The surface this binder covers lies toward the C-terminal end of a bacterial BRCT domain-containing protein. It consists of a loop bearing aromatic side chains, a short helix, and a tail rich in basic residues. The binder is a 63-residue miniprotein that lays its second and third helices against this surface.

Target sequence: MRKAYLLVHSETLGSRDQVKAVLNRLPEVLTWRYDLPHSFYILSEADAGTLARRIREESGNKGRFIVTEIASNKYGWLTPESWYLINQKRTKPKS

Starting binder sequence: MDEKINAINSFLRRLVEAGKNVERIMELYMEMMAPIYENDLTDAQYRRIFEFWRYLEREREAQ

Predicted starting complex, target first:
């Protein structure tokens, strides 16, 4: 079952481009979206611990970060694309 | 719910047509739509939202 995660990270985990490259290499990451600084929305079927371990390993085993599943108890001012990924766990509506 | 989405889109379209700052209208859209996203929306509703957001993006680039 697909889960939507929020990744928030320190610069020592990597720059936006470095973390993006890490996520692109991970088969556990179905897709991701960058919207807010130092953070990513991630779709994955893996649990948070598995996803976090893989991210850390691929980032050189350094740097602080958290991966947390986005709960139903949430609110925010985000772009429609971010809301769609978070709520529907897909990148675009079926036509 | 469709009526709420349509009303928000229509209101903000009128602001764009009146020459208001589109960047600010996009911020307002995110604010006005926030409670809408608390509901289970259909793909058809998301398509309408995306179509309007893309309209705003084009207008911002033109302004």
């Amino acid at each position: 079952m697909r889960k939507a995660y929020l990744l928030v990270h320190s610069e020592t985990l990597g720059s936006r481009d470095q973390v993006k490259a890490v996520l692109n290499r991970l088969p556990e990451v179905l897709t991701w979206r960058y919207d807010l600084p130092h953070s990513f929305y991630i779709l994955s079927e893996a649990d948070a611990g598995t996803l976090a371990r893989r991210i850390r390993e691929e980032s050189g085993n350094k740097g602080r970060f958290i991966v947390t599943e986005i709960a139903s108890n949430k609110y925010g001012w985000l772009t429609p694309e971010s809301w769609y990924l978070i709520n529907q766990k897909r990148t675009k509506p079926k036509s | 719910m469709d009526e709420k989405i349509n009303a928000i889109n229509s209101f903000l379209r009128r602001l764009v047509e009146a020459g208001k700052n589109v960047e600010r209208i996009m911020e307002l859209y995110m604010e006005m739509m926030a409670p809408i996203y608390e509901n289970d929306l259909t793909d058809a509703q998301y398509r309408r939202i995306f179509e309007f957001w893309r309209y705003l993006e084009r207008e911002r680039e033109a302004q």

At the outset, binder helix 2 runs along target residues Tyr75 to Thr79 and reaches Trp83. Helix 3 covers the target helix, Pro80 to Gln88, and meets the tail at Arg90, Pro93 and Lys94. All structures and outcomes here are computed predictions, plausible but not verified by measurement. Each round mutates the binder and is compared with the baseline, the best design so far.

## Round 1: Tyr46 to Thr

With Tyr46 changed to Thr, the predicted grip on the target loosens sharply. In the baseline, this helix 3 tyrosine rests against target Tyr84 and Gln88 and hydrogen-bonds to Asn87. The variant has no reliable bound arrangement, perhaps because threonine is too short to reach these partners. The starting design remains the baseline.

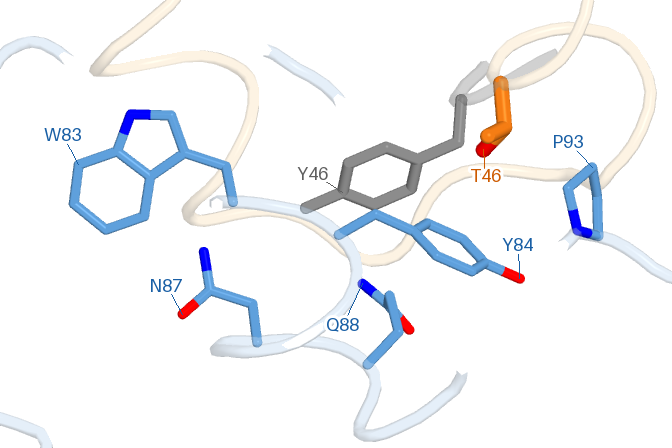
Tyr46 to Thr beside target Trp83, Tyr84, Asn87 and Gln88, with the old side chain gray, the new one orange and target residues blue. These views use one predicted model apiece and draw its polar contacts as dashes; some don't hold up in repeat predictions, and the text doesn't count them.

## Round 2: Met30 to Thr, Leu41 to Pro

Once Met30 becomes Thr and Leu41 becomes Pro, binding is expected to fall far below the baseline. Met30, in helix 2, lies against target Trp77, Leu78 and Thr79, while the backbone of loop residue Leu41 hydrogen-bonds to target Gln88. The variant cannot be placed with confidence and is dropped. Either a shortened side chain or a proline-constrained loop could be responsible.

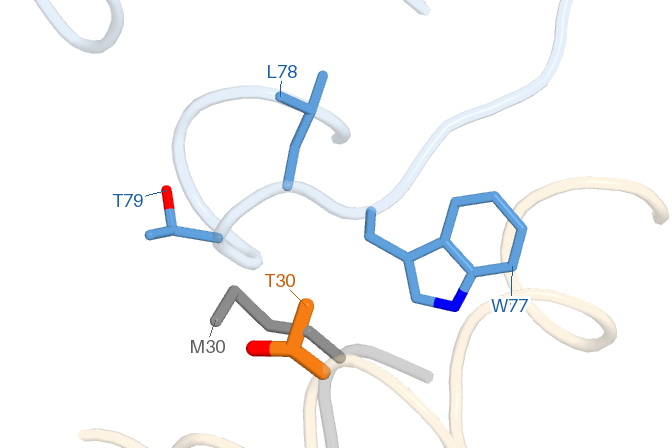
Met30 to Thr, with target Trp77, Leu78 and Thr79.

## Round 3: Tyr37 to Phe, Asp43 to Pro

With Tyr37 changed to Phe and Asp43 to Pro, affinity is estimated to be much lower. Binder Tyr37 ordinarily touches target Trp83. Asp43, at the start of helix 3, forms a salt bridge with target Arg90, touches Pro93, and hydrogen-bonds to Tyr84 and the Lys94 backbone. Proline cannot supply that polar chemistry, although the missing tyrosine hydroxyl may also matter. No dependable complex emerges, and the baseline stands.

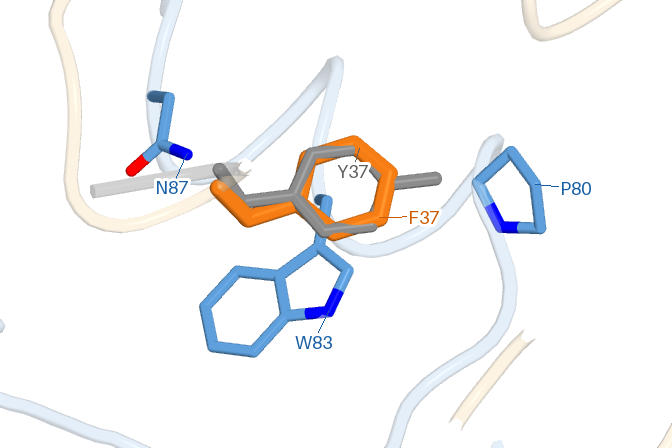
Tyr37 to Phe, with target Pro80, Trp83 and Asn87.

## Round 4: Met30 to Phe, Ile49 to Val

Predicted binding under Met30 to Phe and Ile49 to Val is severely impaired. Phe30 still meets target Trp77, Leu78 and Thr79, Val49 in helix 3 still meets target Pro80, and binder Glu31 gains a hydrogen bond to target Trp77. These contacts do not explain the loss. Neither mutation is kept.

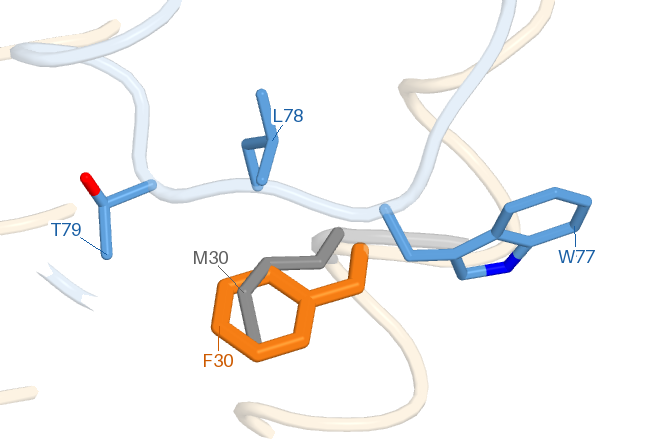
Met30 to Phe, with target Trp77, Leu78 and Thr79.

## Round 5: Tyr46 to Ile

The modelled grip of the Tyr46 to Ile variant loosens greatly, and it is discarded. Isoleucine offers neither a ring to lay against target Tyr84 and Gln88 nor a hydroxyl for Asn87, and the binder's placement becomes uncertain. Hydrophobic character alone appears insufficient here.

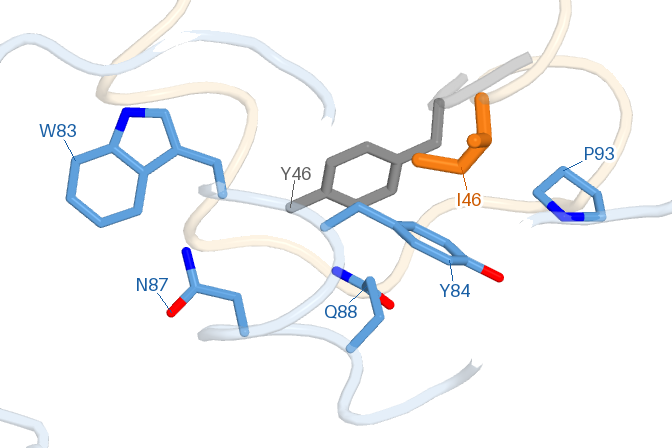
Tyr46 to Ile, with target Trp83, Tyr84, Asn87 and Gln88.

## Round 6: Ala34 to Val

Once Ala34 becomes Val, binding is expected to decrease. The larger helix 2 side chain keeps contact with target Tyr75 and also reaches Trp77, while binder Glu38 gains a hydrogen bond to target Tyr75. However, binder Met30 loses its contact with target Trp77, suggesting that valine crowds a neighbor. Alanine stays.

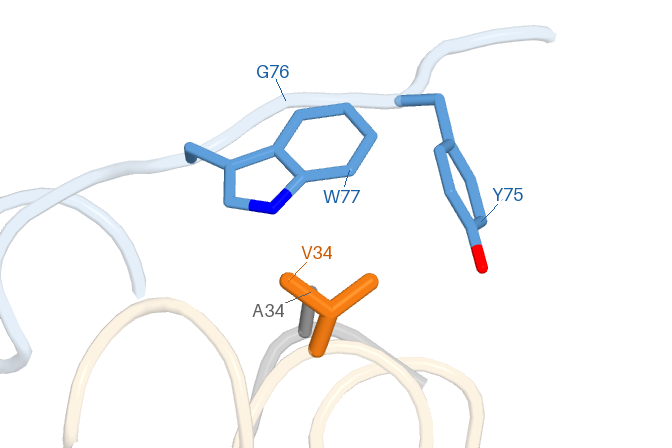
Ala34 to Val, with target Tyr75, Gly76 and Trp77.

## Round 7: Glu38 to Gln, Ile49 to Thr

With Glu38 changed to Gln and Ile49 to Thr, affinity is estimated to be higher than the baseline's. Both positions keep their target partners, Tyr75 and Pro80 respectively. Elsewhere, binder Tyr37 gains contact with target Pro80, and binder Glu57 no longer sits near the like charge of target Glu81. Closer packing and reduced repulsion may explain the gain, but neither mutation can be credited alone. Both enter the baseline.

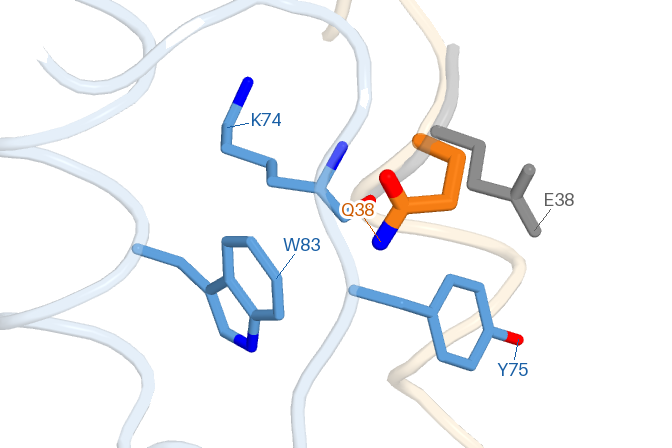
Glu38 to Gln, with target Lys74, Tyr75 and Trp83.

## Round 8: Asn9 to Met, Arg24 to Tyr

Computed binding under Asn9 to Met and Arg24 to Tyr is improved. Neither position, in helices 1 and 2 respectively, has a lasting target contact before or after. Yet binder Tyr29 now meets target Pro80 and binder Glu31 hydrogen-bonds to target Trp77, while binder Met30 leaves target Thr79. The effect seems indirect, perhaps a resettling of the helices. Both mutations are carried forward.

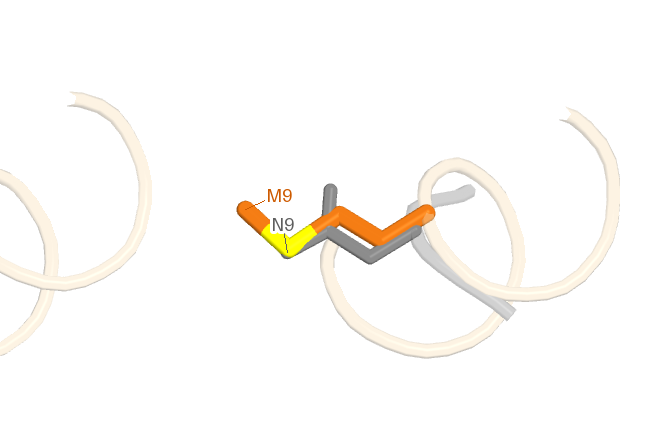
Asn9 to Met, with no target residue near enough to be drawn.

## Round 9: Met30 to Ser, Pro35 to Leu

The predicted grip loosens greatly with Met30 to Ser and Pro35 to Leu, both in helix 2. Serine retains target Trp77 but loses Leu78. Position 35, which only grazes target Tyr75 as proline, makes a backbone hydrogen bond to it as leucine. Lost nonpolar packing or altered helix geometry may outweigh that bond. The pair is set aside.

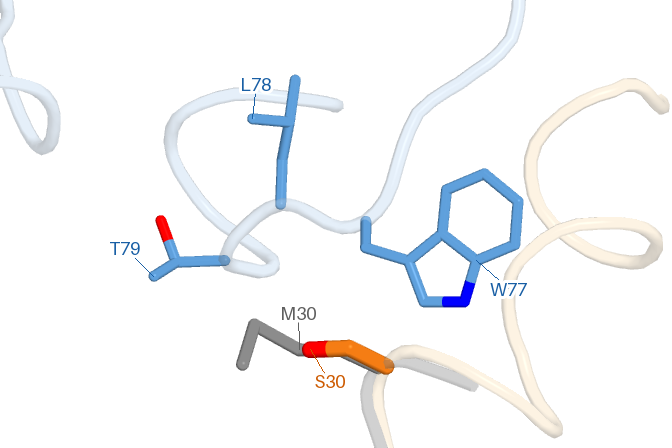
Met30 to Ser, with target Trp77, Leu78 and Thr79.

## Round 10: Gln38 to Asp, Phe50 to Gln

Once Gln38 becomes Asp and Phe50 becomes Gln, binding is expected to decrease steeply. Phe50, in helix 3, spans target Pro80, Glu81, Tyr84 and Pro93, and glutamine keeps all but Tyr84. Asp38 still touches target Tyr75, but binder Glu31 loses its hydrogen bond to target Trp77. A polar amide probably suits this cluster of rings poorly, though Asp38 may contribute. The baseline is unchanged.

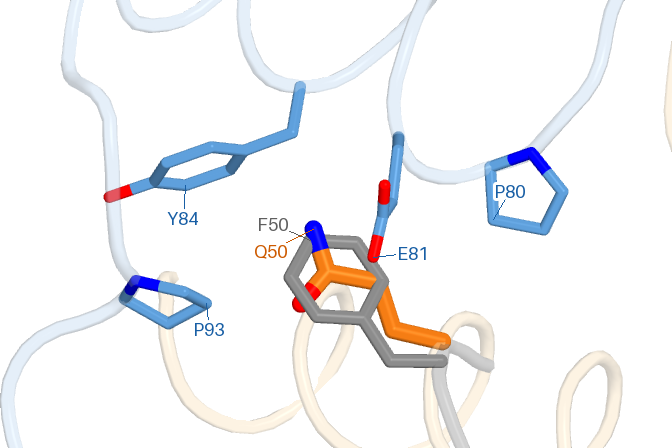
Phe50 to Gln, with target Pro80, Glu81, Tyr84 and Pro93.

## Round 11: Phe50 to Leu, Trp53 to Phe

Affinity with Phe50 to Leu and Trp53 to Phe is estimated to be far lower. Leu50 loses target Tyr84, while Phe53, a helical turn away, retains target Thr79 and Pro80. Helix 2 contacts also rearrange: Met30 trades target Trp77 for Thr79, Ala34 gains target Trp77, Glu31 loses its hydrogen bond there, and Tyr29 leaves target Pro80. The smaller side chains may underfill the interface, though their effects cannot be separated. Neither is retained.

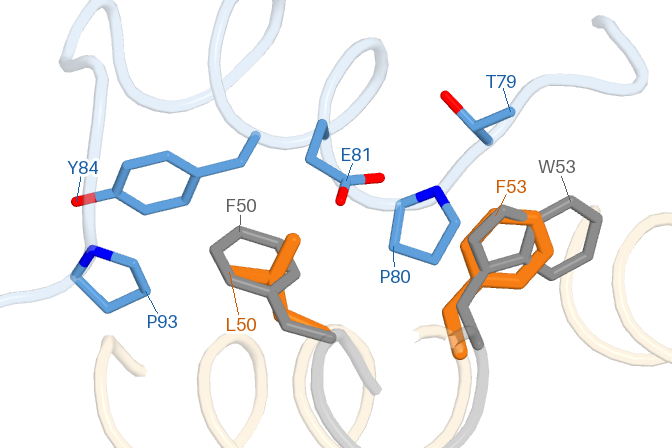
Phe50 to Leu and Trp53 to Phe, with target Thr79, Pro80, Glu81, Tyr84 and Pro93.

## Round 12: Tyr46 to Phe

Modelled binding under Tyr46 to Phe is strongly impaired. The ring still lies against target Trp83, Tyr84 and Gln88, but the hydrogen bond to Asn87 disappears. Binder Asp43 also releases target Pro93 and the Lys94 backbone, while target Lys92 comes to touch binder Phe50 and lie near the like-charged binder Arg54. Since only a hydroxyl is removed, that group probably helps align helix 3 on the target. Tyrosine stays.

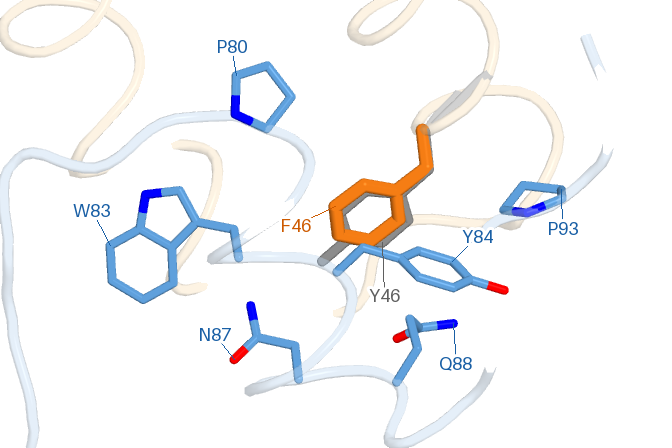
Tyr46 to Phe, with target Trp83, Tyr84, Asn87 and Gln88.

## Round 13: Trp53 to Gln

The computed grip of the Trp53 to Gln variant loosens sharply. Tryptophan covers target Thr79 and Pro80, whereas glutamine reaches only Pro80. Target Trp77 gains contact with binder Ala34 but loses its hydrogen bond with binder Glu31. The broad indole ring likely provides a packing surface that a flexible amide cannot, and it remains in the baseline.

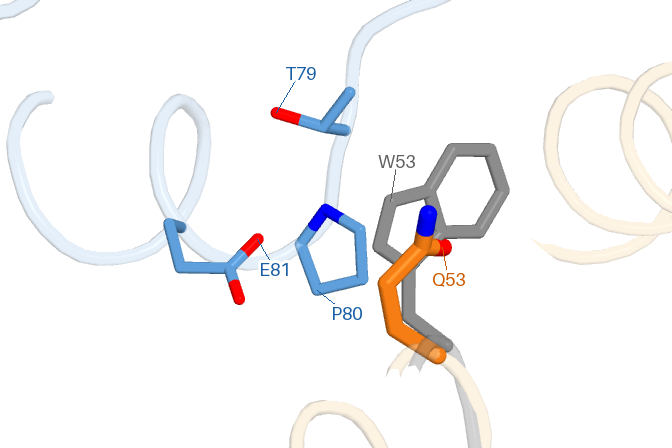
Trp53 to Gln, with target Thr79, Pro80 and Glu81.

## Round 14: Pro35 to Val

Once Pro35 becomes Val, binding is expected to decrease. As with leucine, a glancing contact with target Tyr75 gives way to a backbone hydrogen bond, so the contacts do not account for the decline. Proline may instead give helix 2 a shape that fits the target. The mutation is dropped.

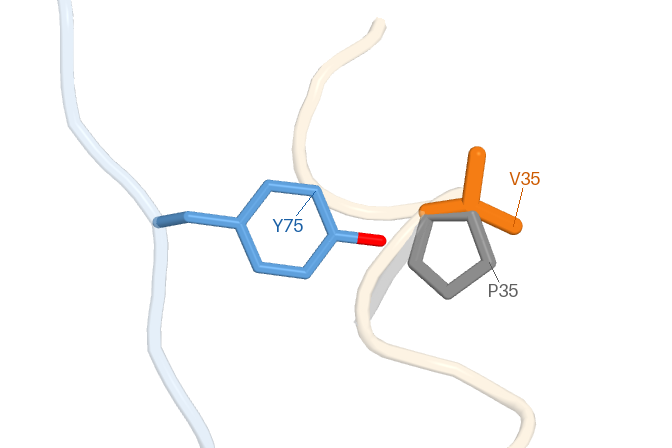
Pro35 to Val, with target Tyr75.

## Round 15: Met30 to Leu, Ala62 to Glu

With Met30 changed to Leu and Ala62 to Glu, affinity is estimated to be close to the baseline's. Leucine keeps methionine's contacts with target Trp77 and Leu78, plausibly because it is similar in size and also nonpolar. Position 62, at the end of helix 3, has no stable target contact in either form. The baseline stands.

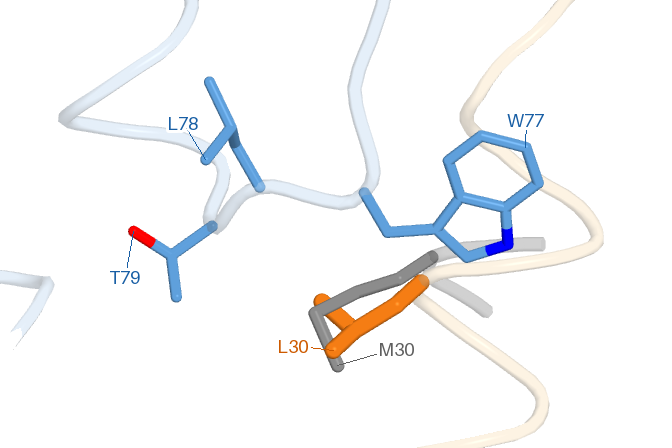
Met30 to Leu, with target Trp77, Leu78 and Thr79.

## Round 16: Arg47 to Leu

Predicted binding under Arg47 to Leu is improved. This helix 3 position gives up a hydrogen bond to the backbone of target Lys94 but stays against Pro93. Leucine may suit the nonpolar proline ring better, and removing a positive charge beside the target's basic tail may also help. Leu47 joins the baseline.

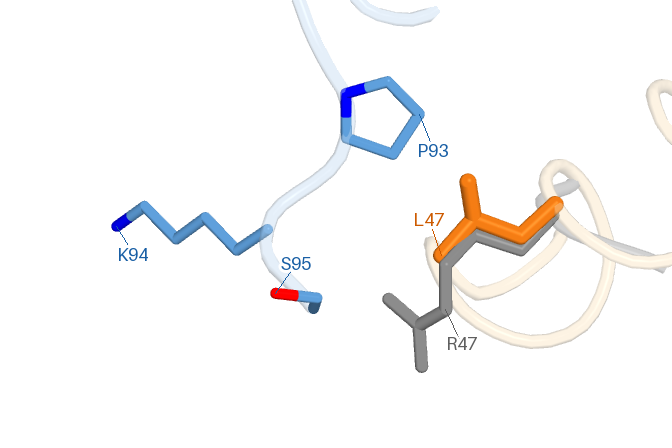
Arg47 to Leu, with target Pro93, Lys94 and Ser95.

## Round 17: Tyr37 to Ser

The modelled grip of the Tyr37 to Ser variant loosens drastically. In the baseline, this helix 2 residue lies against target Pro80 and Trp83 and makes a backbone hydrogen bond with Asn87. Serine yields no trustworthy complex, presumably because it leaves the ring's space empty. Tyrosine is retained.

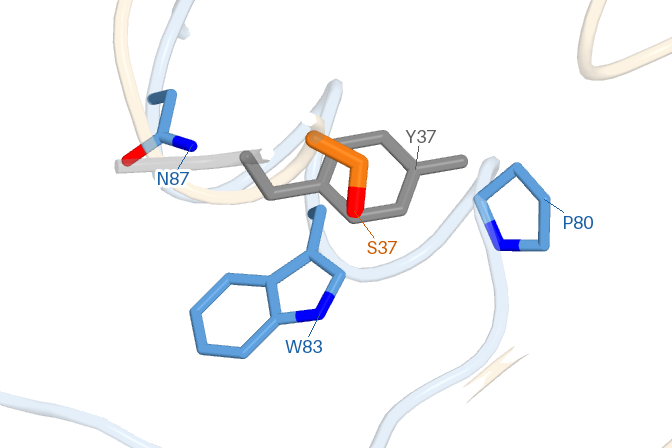
Tyr37 to Ser, with target Pro80, Trp83 and Asn87.

## Round 18: Ala18 to Lys, Met30 to Gln

Once Ala18 becomes Lys and Met30 becomes Gln, binding is expected to decrease. Position 18, in helix 1, has no persistent target contact either way, and Gln30 still meets target Trp77 and Leu78. Placing an amide against these nonpolar residues may be costly, though an indirect effect of lysine cannot be excluded. Neither mutation is kept.

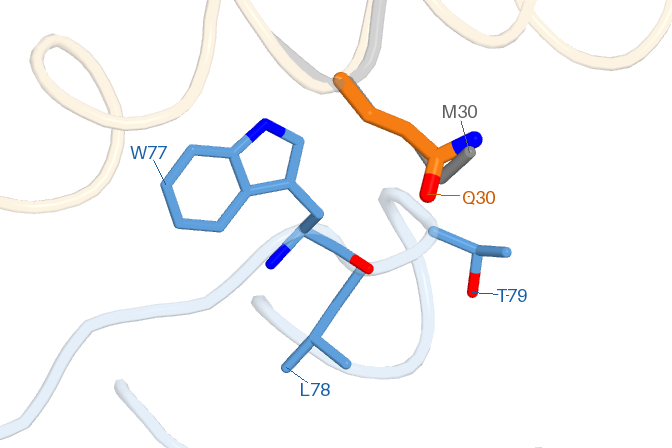
Met30 to Gln, with target Trp77, Leu78 and Thr79.

## The resulting design

The best design overall is that of round 16, predicted to bind far better than the start. It carries Asn9 to Met, Arg24 to Tyr, Glu38 to Gln, Arg47 to Leu and Ile49 to Thr.

Final binder sequence: MDEKINAIMSFLRRLVEAGKNVEYIMELYMEMMAPIYQNDLTDAQYLRTFEFWRYLEREREAQ

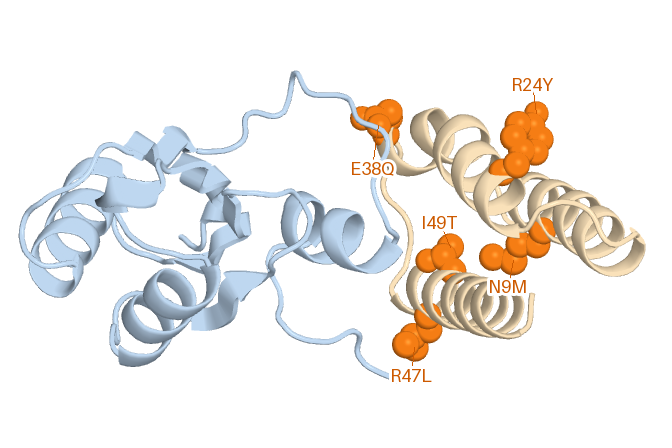
The whole final complex, with the target pale blue, the binder pale orange and side chains that differ from the start as orange spheres.

## What the target asks of a binder

The predictions favor large aromatic side chains around the target's short helix. Binder position 46 calls for tyrosine, with its ring against target Trp83, Tyr84 and Gln88 and its hydroxyl available to Asn87. Single mutations also support binder Tyr37, over target Pro80 and Trp83, and binder Trp53, over target Thr79 and Pro80. Binder Phe50, which reaches target Tyr84, and binder Asp43, which pairs with target Arg90, appear important too, although that evidence comes from paired mutations.

Along the target's aromatic loop, the favored binder has a medium-sized nonpolar residue at position 30, either methionine or leucine, with a small alanine at 34 and proline at 35. Beside the basic tail, leucine is preferred to arginine at 47. Binder Gln38 and Thr49 are favored as a pair, as are Met9 and Tyr24 outside the interface.

The predictions argue against shrinking the aromatic residues, removing the Tyr46 hydroxyl or enlarging Ala34. More tentatively, they disfavor polar or bulky residues at binder position 30 and prolines at 41 or 43. An added hydrogen bond is by itself a poor guide on this surface, since several variants gain one and are still predicted to bind less well.